# A helical minibinder against an HRDC domain-containing protein

The target is an HRDC domain-containing protein from Flavobacteriia, and the sequence used may represent one domain of it.

Target sequence: MQVSVFSIRLDAAFLEYDQQQLNAFLNSVTFKKSSTQFVEGEEAHWSVIVHYESEEQQKPERLERKSYEDLNSKDKQVYGYLNQWRNEKSEALKLKKYMICHNSELIDLAMYKPSNLDELQQIKGFGKQKADRFGEDILAILNAV

Starting binder sequence: SAEERRRRRRRRRRQRAAMRRFGAWMKRRFPEDLQAQAGKFYRYLRRLEEEDEEEEEEEEEEQ

Backbone model:
Amino acid sequence: MQVSVFSIRLDAAFLEYDQQQLNAFLNSVTFKKSSTQFVEGEEAHWSVIVHYESEEQQKPERLERKSYEDLNSKDKQVYGYLNQWRNEKSEALKLKKYMICHNSELIDLAMYKPSNLDELQQIKGFGKQKADRFGEDILAILNAV
Amino acid sequence: SAEERRRRRRRRRRQRAAMRRFGAWMKRRFPEDLQAQAGKFYRYLRRLEEEDEEEEEEEEEEQ
């Protein structure tokens, strides 16, 4: 069971487009149920929550199976810089590499390239403590590449 | 100006027509969901209609 959220703006400039996006999505999945709310205000709209099953999907994770081999050439280079940093940090702090960052976290960093601490914390496994400890180093590397 | 008011009224009529078409689509596709929210949606639409009717009455009185 999966969930997607759609906003249907009532402004004539956007209403048809927003409706078409919802229709296209409904045609691409197995619909289960919906929950809607009309939201009043200056930007009046319908909020539509769709519960569905994907026709091709029975996997336990959505983007969790990324590996080094899935990275493009540029992202592999960024991963290499991050890995070298992790090795250096591991030696300096006397910590095992996974205590600094897991391989999957380096892959996500190389792919998504967060530009600030808020974006960095959107990555799975990066909470406030890890971002506070390593975030400036990681962002410096990502901004230099 | 009178021309700007007419242009605003035409835009609002188009807006309301689009909203009615969308309401009809919602009734067909998500009938239970529309039923739950119908009071809010159609009151909003009715308020917009009343605003246009008031503006039309003011224009007729100016003539």
């Amino acid at each position: 069971m999966q969930v997607s959220v759609f906003s249907i703006r009532l402004d004539a400039a956007f209403l048809e487009y927003d409706q078409q996006q919802l229709n296209a999505f409904l045609n691409s999945v197995t619909f289960k149920k919906s929950s809607t709310q009309f939201v009043e205000g200056e930007e009046a709209h319908w909020s539509v929550i769709v519960h569905y099953e994907s026709e091709e999907q029975q996997k336990p994770e959505r983007l969790e199976r990324k590996s080094y081999e899935d990275l493009n050439s540029k992202d592999k280079q960024v991963y290499g810089y991050l890995n070298q940093w992790r090795n250096e940090k591991s030696e300096a702090l006397k910590l095992k590499k996974y205590m600094i960052c897991h391989n999957s976290e380096l892959i996500d960093l190389a792919m998504y390239k967060p530009s600030n601490l808020d974006e960095l914390q959107q990555i799975k496994g990066f909470g406030k403590q890890k971002a506070d400890r390593f975030g400036e180093d990681i962002l410096a590397i990502l901004n230099a590449v | 100006s009178a021309e700007e008011r007419r242009r605003r009224r035409r835009r609002r009529r188009r807006q309301r027509a689009a909203m009615r078409r969308f309401g009809a689509w919602m009734k067909r596709r998500f009938p239970e969901d529309l039923q739950a929210q119908a009071g809010k949606f159609y009151r909003y639409l009715r308020r917009l209609e009343e605003e246009d009717e008031e503006e039309e009455e003011e224009e007729e009185e100016e003539q």

The site spans a target helix bearing L15, Q19, L22, N23, L26 and N27, and target strands bearing I8, F31, S34, T36, F38, W46 and V48. Target loops add L10, A12, E40 and A44. The binder has two helices. Its first initially presents Q15, M19, F22, W25, M26 and F30, and its second presents D33, L34, Q37, F41 and Y44. Below, target residues are always identified as such, and all others belong to the binder.

All structures and effects on binding come from computer modelling, not from measurement. Each design is made from, and compared with, the best design so far.

## Helix 1 and the target's helix

Design 1 combines F22R with K40A and underperforms the starting binder in silico. F22 in helix 1 originally lies against target I8, L15, Q19 and W46, whereas K40 in helix 2 only grazes the target. The variant cannot be placed reliably, so its contacts are unknown. A charged arginine is plausibly a poor match for this largely nonpolar patch, although the two substitutions are not separated.

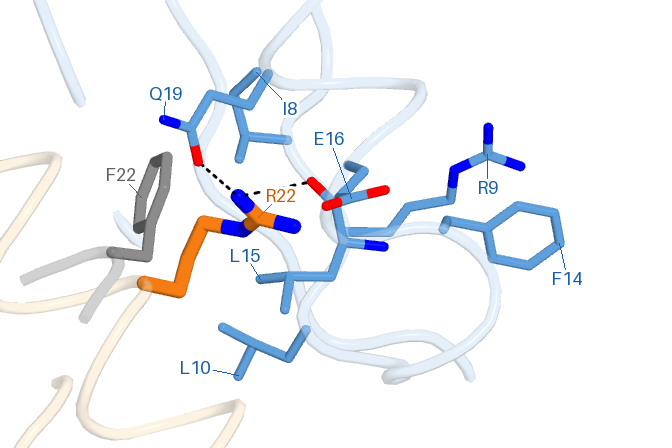
F22R near target I8, L10, L15 and Q19, with the old side chain in gray, the new one in orange and target residues in blue. In every panel, a dashed line is a polar contact in that particular model; the text follows the consensus of the predictions, so the two can differ.

Design 2 carries M19K, F30I, D33S and K40P, and predicted affinity falls sharply. In the starting binder, M19 touches target L10, F30 meets target L26, F31 and S34, and D33 hydrogen-bonds to target S34. No dependable binding mode emerges for the variant. Charge beside a leucine, the loss of an aromatic ring, a shorter polar side chain and a proline within helix 2 could each contribute.

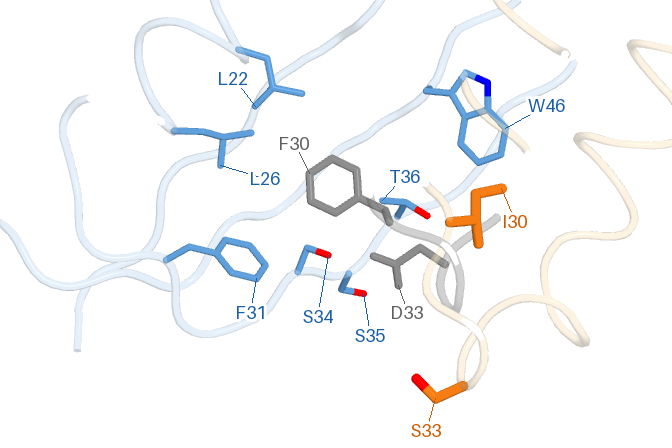
F30I and D33S near target L26, F31, S34 and T36, with the variant laid onto the earlier design's pose.

With W25E alone, design 3 ranks lower. The W25 indole in helix 1 covers Q19, L22 and N23 on the target helix. The variant's position is uncertain, but glutamate probably cannot replace that broad surface, and it would bring a charge close to the target's leucine.

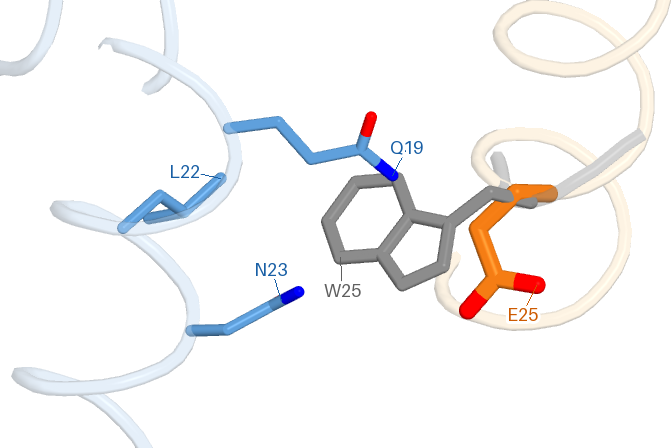
W25E beside target Q19, L22 and N23.

Design 4 introduces R29W, and computed binding goes down. R29, late in helix 1, makes only marginal contact with target L26 and F31. These nonpolar neighbours might seem to suit tryptophan, yet the variant has no well-defined placement. The rigid ring may fit this edge less readily than a flexible arginine, though the contacts do not establish a cause.

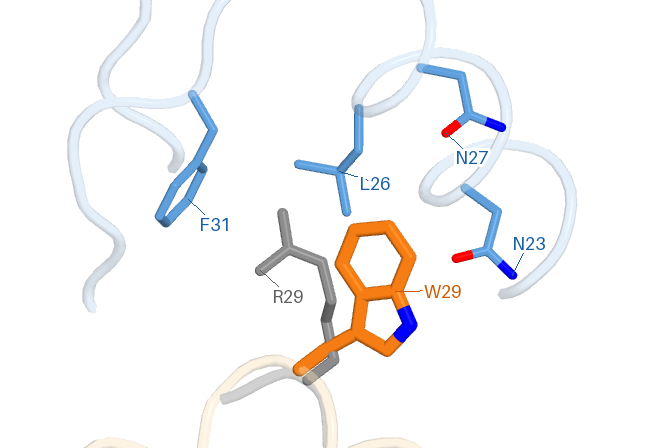
R29W near target N23, L26, N27 and F31, with the variant laid onto the earlier design's pose.

Design 5 makes the substitution F22L and outperforms the starting binder by a wide margin in silico. Leucine keeps the contacts with target I8, L15 and Q19, while that with target W46 drops away in this model. Elsewhere, R29 gains a hydrogen bond to target N27, and F30 reaches target L22 and T36. A smaller side chain that is still nonpolar may let helix 1 settle more favorably along the site. F22L is carried forward.

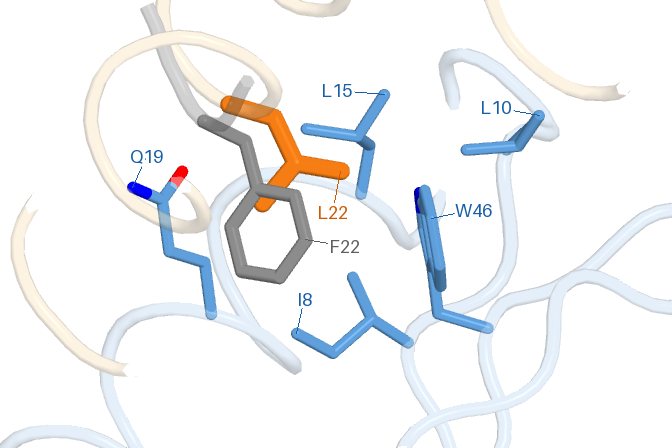
F22L among target I8, L10, L15, Q19 and W46, with the old binder laid onto the new pose.

## Helix 2 and the target's strands

For design 6, which combines W25Y, L34Y, Q37L and K40F, predicted affinity falls steeply. Y25 hydrogen-bonds to target N23 and reaches target I8 and W46, but gives up the tryptophan's contacts with target L22 and L26. Y34 loses the leucine's contact with target W46. L37 and F40 cannot make the side-chain hydrogen bonds that Q37 and K40 formed with the backbone of target F38, and Q15 loses its bond to the backbone of target L10. New contacts from A18, M19 and R21 suggest a shifted binder, but no one substitution can be blamed.

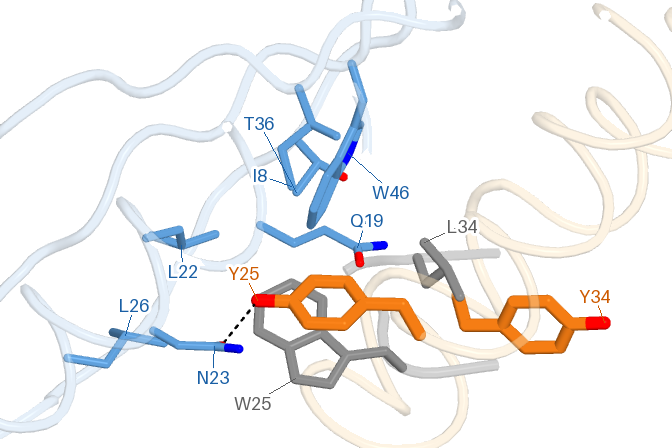
W25Y and L34Y with target I8, Q19, L22, N23, L26, T36 and W46.

Design 7, with P31G, L34A, A36E and Q37G, ranks higher. Neither loop position 31 nor helix 2 position 36 engages the target steadily, before or after. A34 and G37 only brush target W46, which the larger side chains lay against. Hydrogen bonds from Q37 and K40 to the backbone of target F38 disappear, as does that from R29 to target N27. These losses do not explain the gain. Less bulk over the strands or a more adaptable loop might help, but neither is tested alone. All four substitutions are kept.

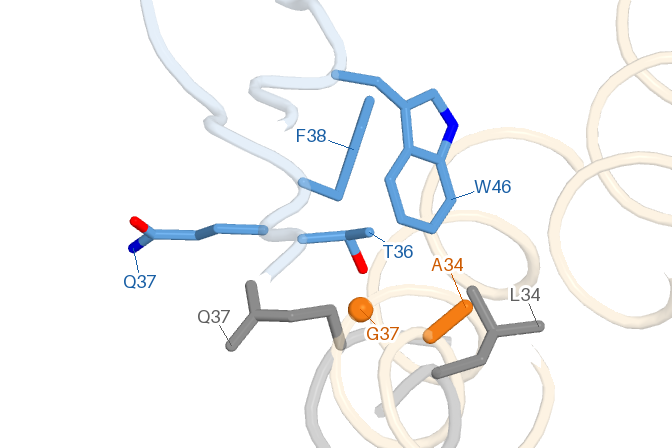
Q37G and L34A near target T36, Q37, F38 and W46.

## Contacts around positions 15 and 30

Computed binding goes up in design 8, which pairs Q15H with E62A. Q15 in helix 1 hydrogen-bonds to the backbone of target L10 and touches target A12. Histidine preserves both interactions and also bonds to the backbone of target A12. Meanwhile, M19 gains contact with target L10, F30 with target F31, and Y44 with target E40. Position 62, at the far end of helix 2, has no lasting contact in either form. A closer polar match to the target loop is the likelier explanation, although Q15H is not isolated. Both substitutions enter the best design so far.

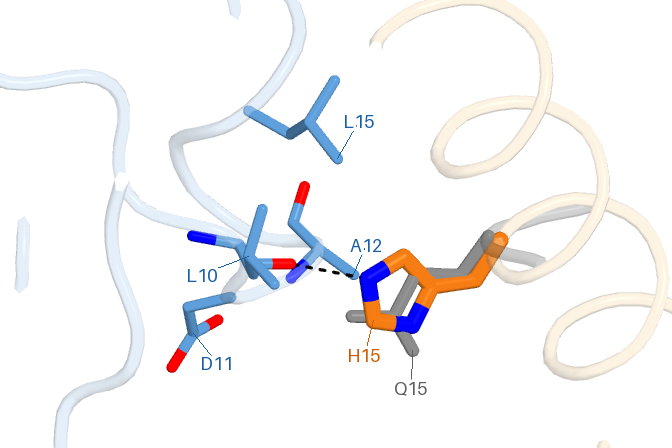
Q15H beside target L10, D11, A12 and L15, with the old binder laid onto the new pose.

Design 9 brings together R11Y, M19L, F30I and A38D, and it underperforms markedly in silico. F30 had spanned target L22, L26, F31, S34, T36 and V48, whereas I30 makes only a backbone hydrogen bond to target S34. Nearby, D33 loses its bonds to target S34 and T36. Y11 newly touches target A12, L19 adds target L15, and D38 places a charge at the fringe of target W46. The shorter, branched isoleucine probably cannot fill the space served by the phenyl ring, though the other substitutions may share responsibility.

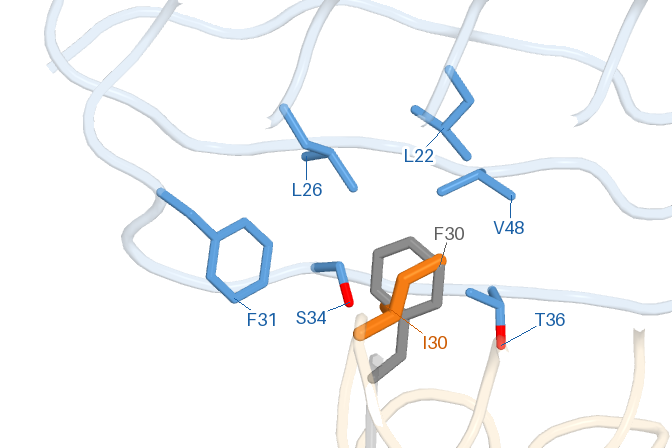
F30I among target L22, L26, F31, S34, T36 and V48.

Design 10 contains R11S, F30W, D33Y and G37Y, and it ranks far lower. R11 had no stable contact, but the other substitutions add large rings at the F30 patch, at the hydrogen bond to target S34, and next to target F38 and W46. The variant yields no trustworthy arrangement with the target. Crowding along the strands is a reasonable but unconfirmed explanation.

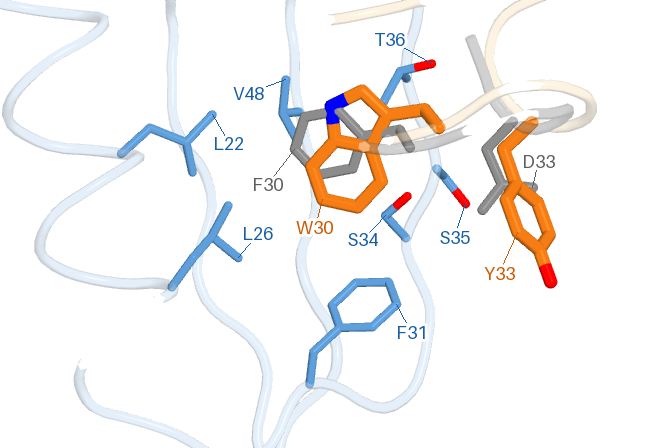
F30W and D33Y near target L22, L26, F31, S34, S35, T36 and V48.

## The position 22 patch and the binder's periphery

Predicted affinity falls when L22I and G37T are combined in design 11. In the best design so far, L22 contacts target W46 as well as target I8, L15 and Q19, and isoleucine loses the W46 contact. T37 touches target Q37 and hydrogen-bonds to the backbone of target F38, while D33 gains hydrogen bonds to target T36. The added polar contacts do not yield a net benefit. Both new residues branch at the β-carbon, which may suit these helical positions poorly.

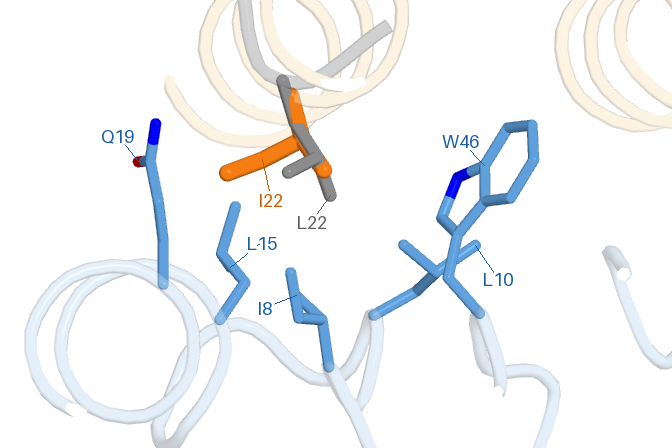
L22I among target I8, L10, L15, Q19 and W46.

Design 12, bearing A24Y, ranks about level with the best design so far. Neither alanine nor tyrosine at this helix 1 position holds a contact with the target, consistent with a site outside the interface. M19 gains contact with target L15 without evident benefit, and the substitution is not retained.

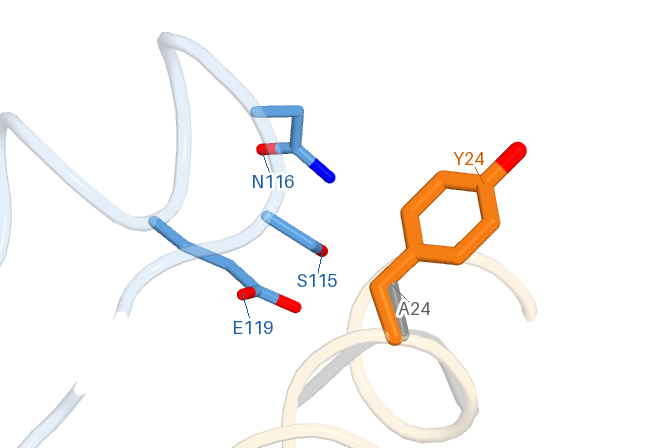
A24Y with target S115, N116 and E119, and the old binder laid onto the new pose.

In design 13, H15M, L22F, G39P and Y44F are introduced together, and computed binding goes down substantially. M15 lies along target L10, D11, A12 and L15 but lacks the histidine's hydrogen bonds to the loop backbone. F22 meets the same residues as leucine, while W25 loses target L26 and F30 loses target T36. F44, lacking the tyrosine hydroxyl, no longer touches target E40. P39 has no steady target contact but could distort helix 2. Several of these effects may add together.

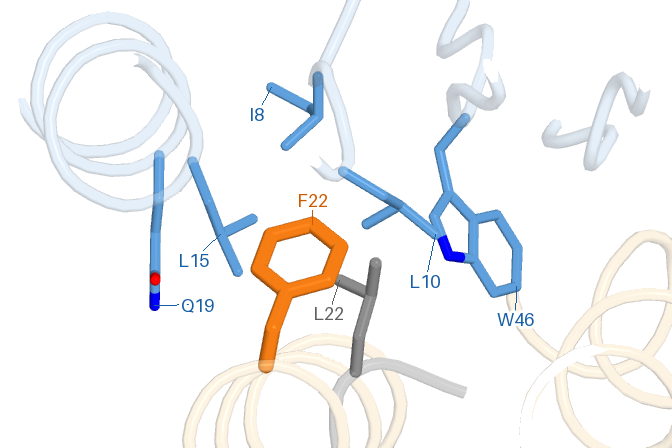
L22F with target I8, L10, L15, Q19 and W46.

Design 14 combines L22P, M26L, F30Y and Y44F and ranks much lower. The variant's placement is too uncertain to assign contacts. Proline would be expected to disrupt helix 1 at a central contact. The other substitutions shorten the side chain against target T36 and W46, add a hydroxyl to the mostly nonpolar F30 patch, and remove one near target E40. Their individual effects are unresolved.

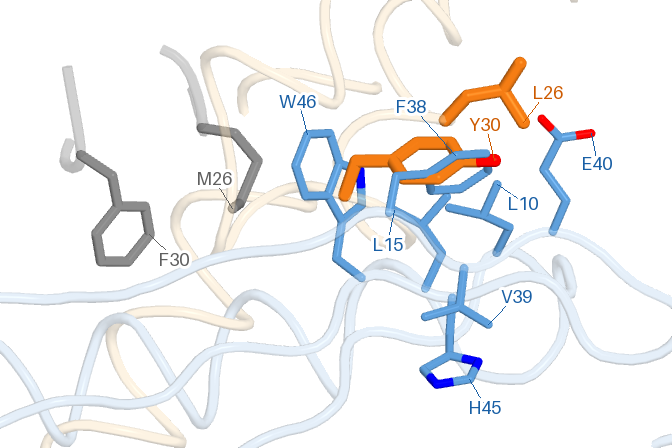
F30Y and M26L with target L10, L15, F38, E40 and W46, the variant laid onto the earlier design's pose.

With A2E and E55Q, design 15 leaves predicted affinity essentially unchanged. Position 2 begins helix 1 and position 55 lies late in helix 2, and neither has a persistent target contact before or after. These charge changes are probably too remote to matter, and neither is kept.

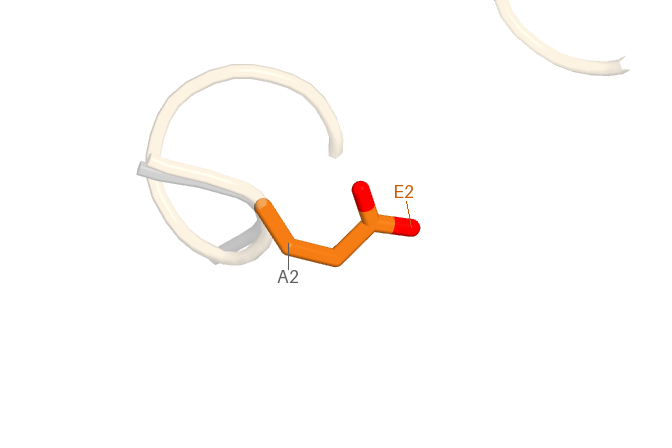
A2E, with no target residue close enough to be drawn.

Design 16 restores the starting residues through H15Q and L22F, and it underperforms in silico. Glutamine retains the hydrogen bond to the backbone of target L10 but not that to target A12. Phenylalanine has the same partners as leucine, yet W25 again loses target L26, and Y44 loses target E40. The result agrees with designs 5 and 8, although it does not apportion the loss between the two positions.

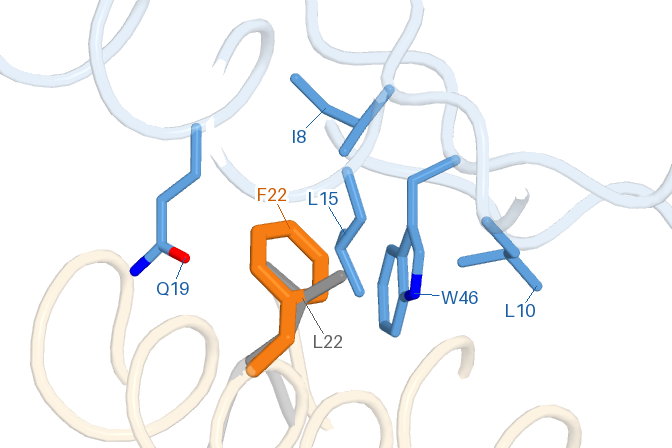
L22F beside target I8, L10, L15, Q19 and W46.

## The resulting complex

Design 8 is the best overall, carrying Q15H, F22L, P31G, L34A, A36E, Q37G and E62A. Its predicted affinity is far above that of the starting binder, and its interface is modelled with confidence.

Final binder sequence: SAEERRRRRRRRRRHRAAMRRLGAWMKRRFGEDAQEGAGKFYRYLRRLEEEDEEEEEEEEEAQ

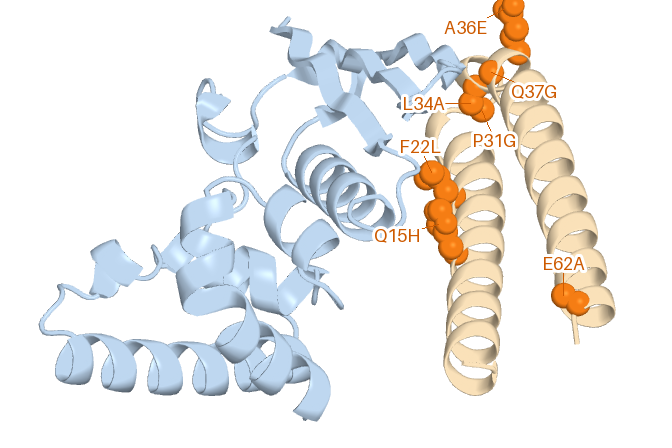
The whole final complex, with the target in pale blue, the binder in pale orange and side chains that differ from the start as orange spheres.

## What the target wants from a binder

The predictions favor a largely nonpolar face on helix 1. The clearest preferences, each supported by a single substitution, are leucine over phenylalanine at position 22, against target I8, L15, Q19 and W46, and tryptophan over glutamate at position 25, along the target helix. Phenylalanine appears to suit position 30, between the target's helix and strands, although its replacements all come with other substitutions. M19 and M26 complete this face, while F41 and Y44 in helix 2 cover target L10 and F38.

Around this core, the modelled interface favors polar side chains with specific partners. H15 bonds to the backbone of target L10 and A12, R29 to target N27 and D33 to target S34, while R47 forms a salt bridge with target E40. Small residues at positions 34 and 37 are accommodated beside target W46.

The predictions argue against charge at positions 22 and 25 and against tryptophan at position 29. With less certainty, they disfavor prolines within the helices, added bulk over the target strands, and isoleucine at position 22 or 30. The substitutions tried at positions 2, 24 and 55 make little computed difference, and extra contacts elsewhere do not by themselves raise predicted affinity.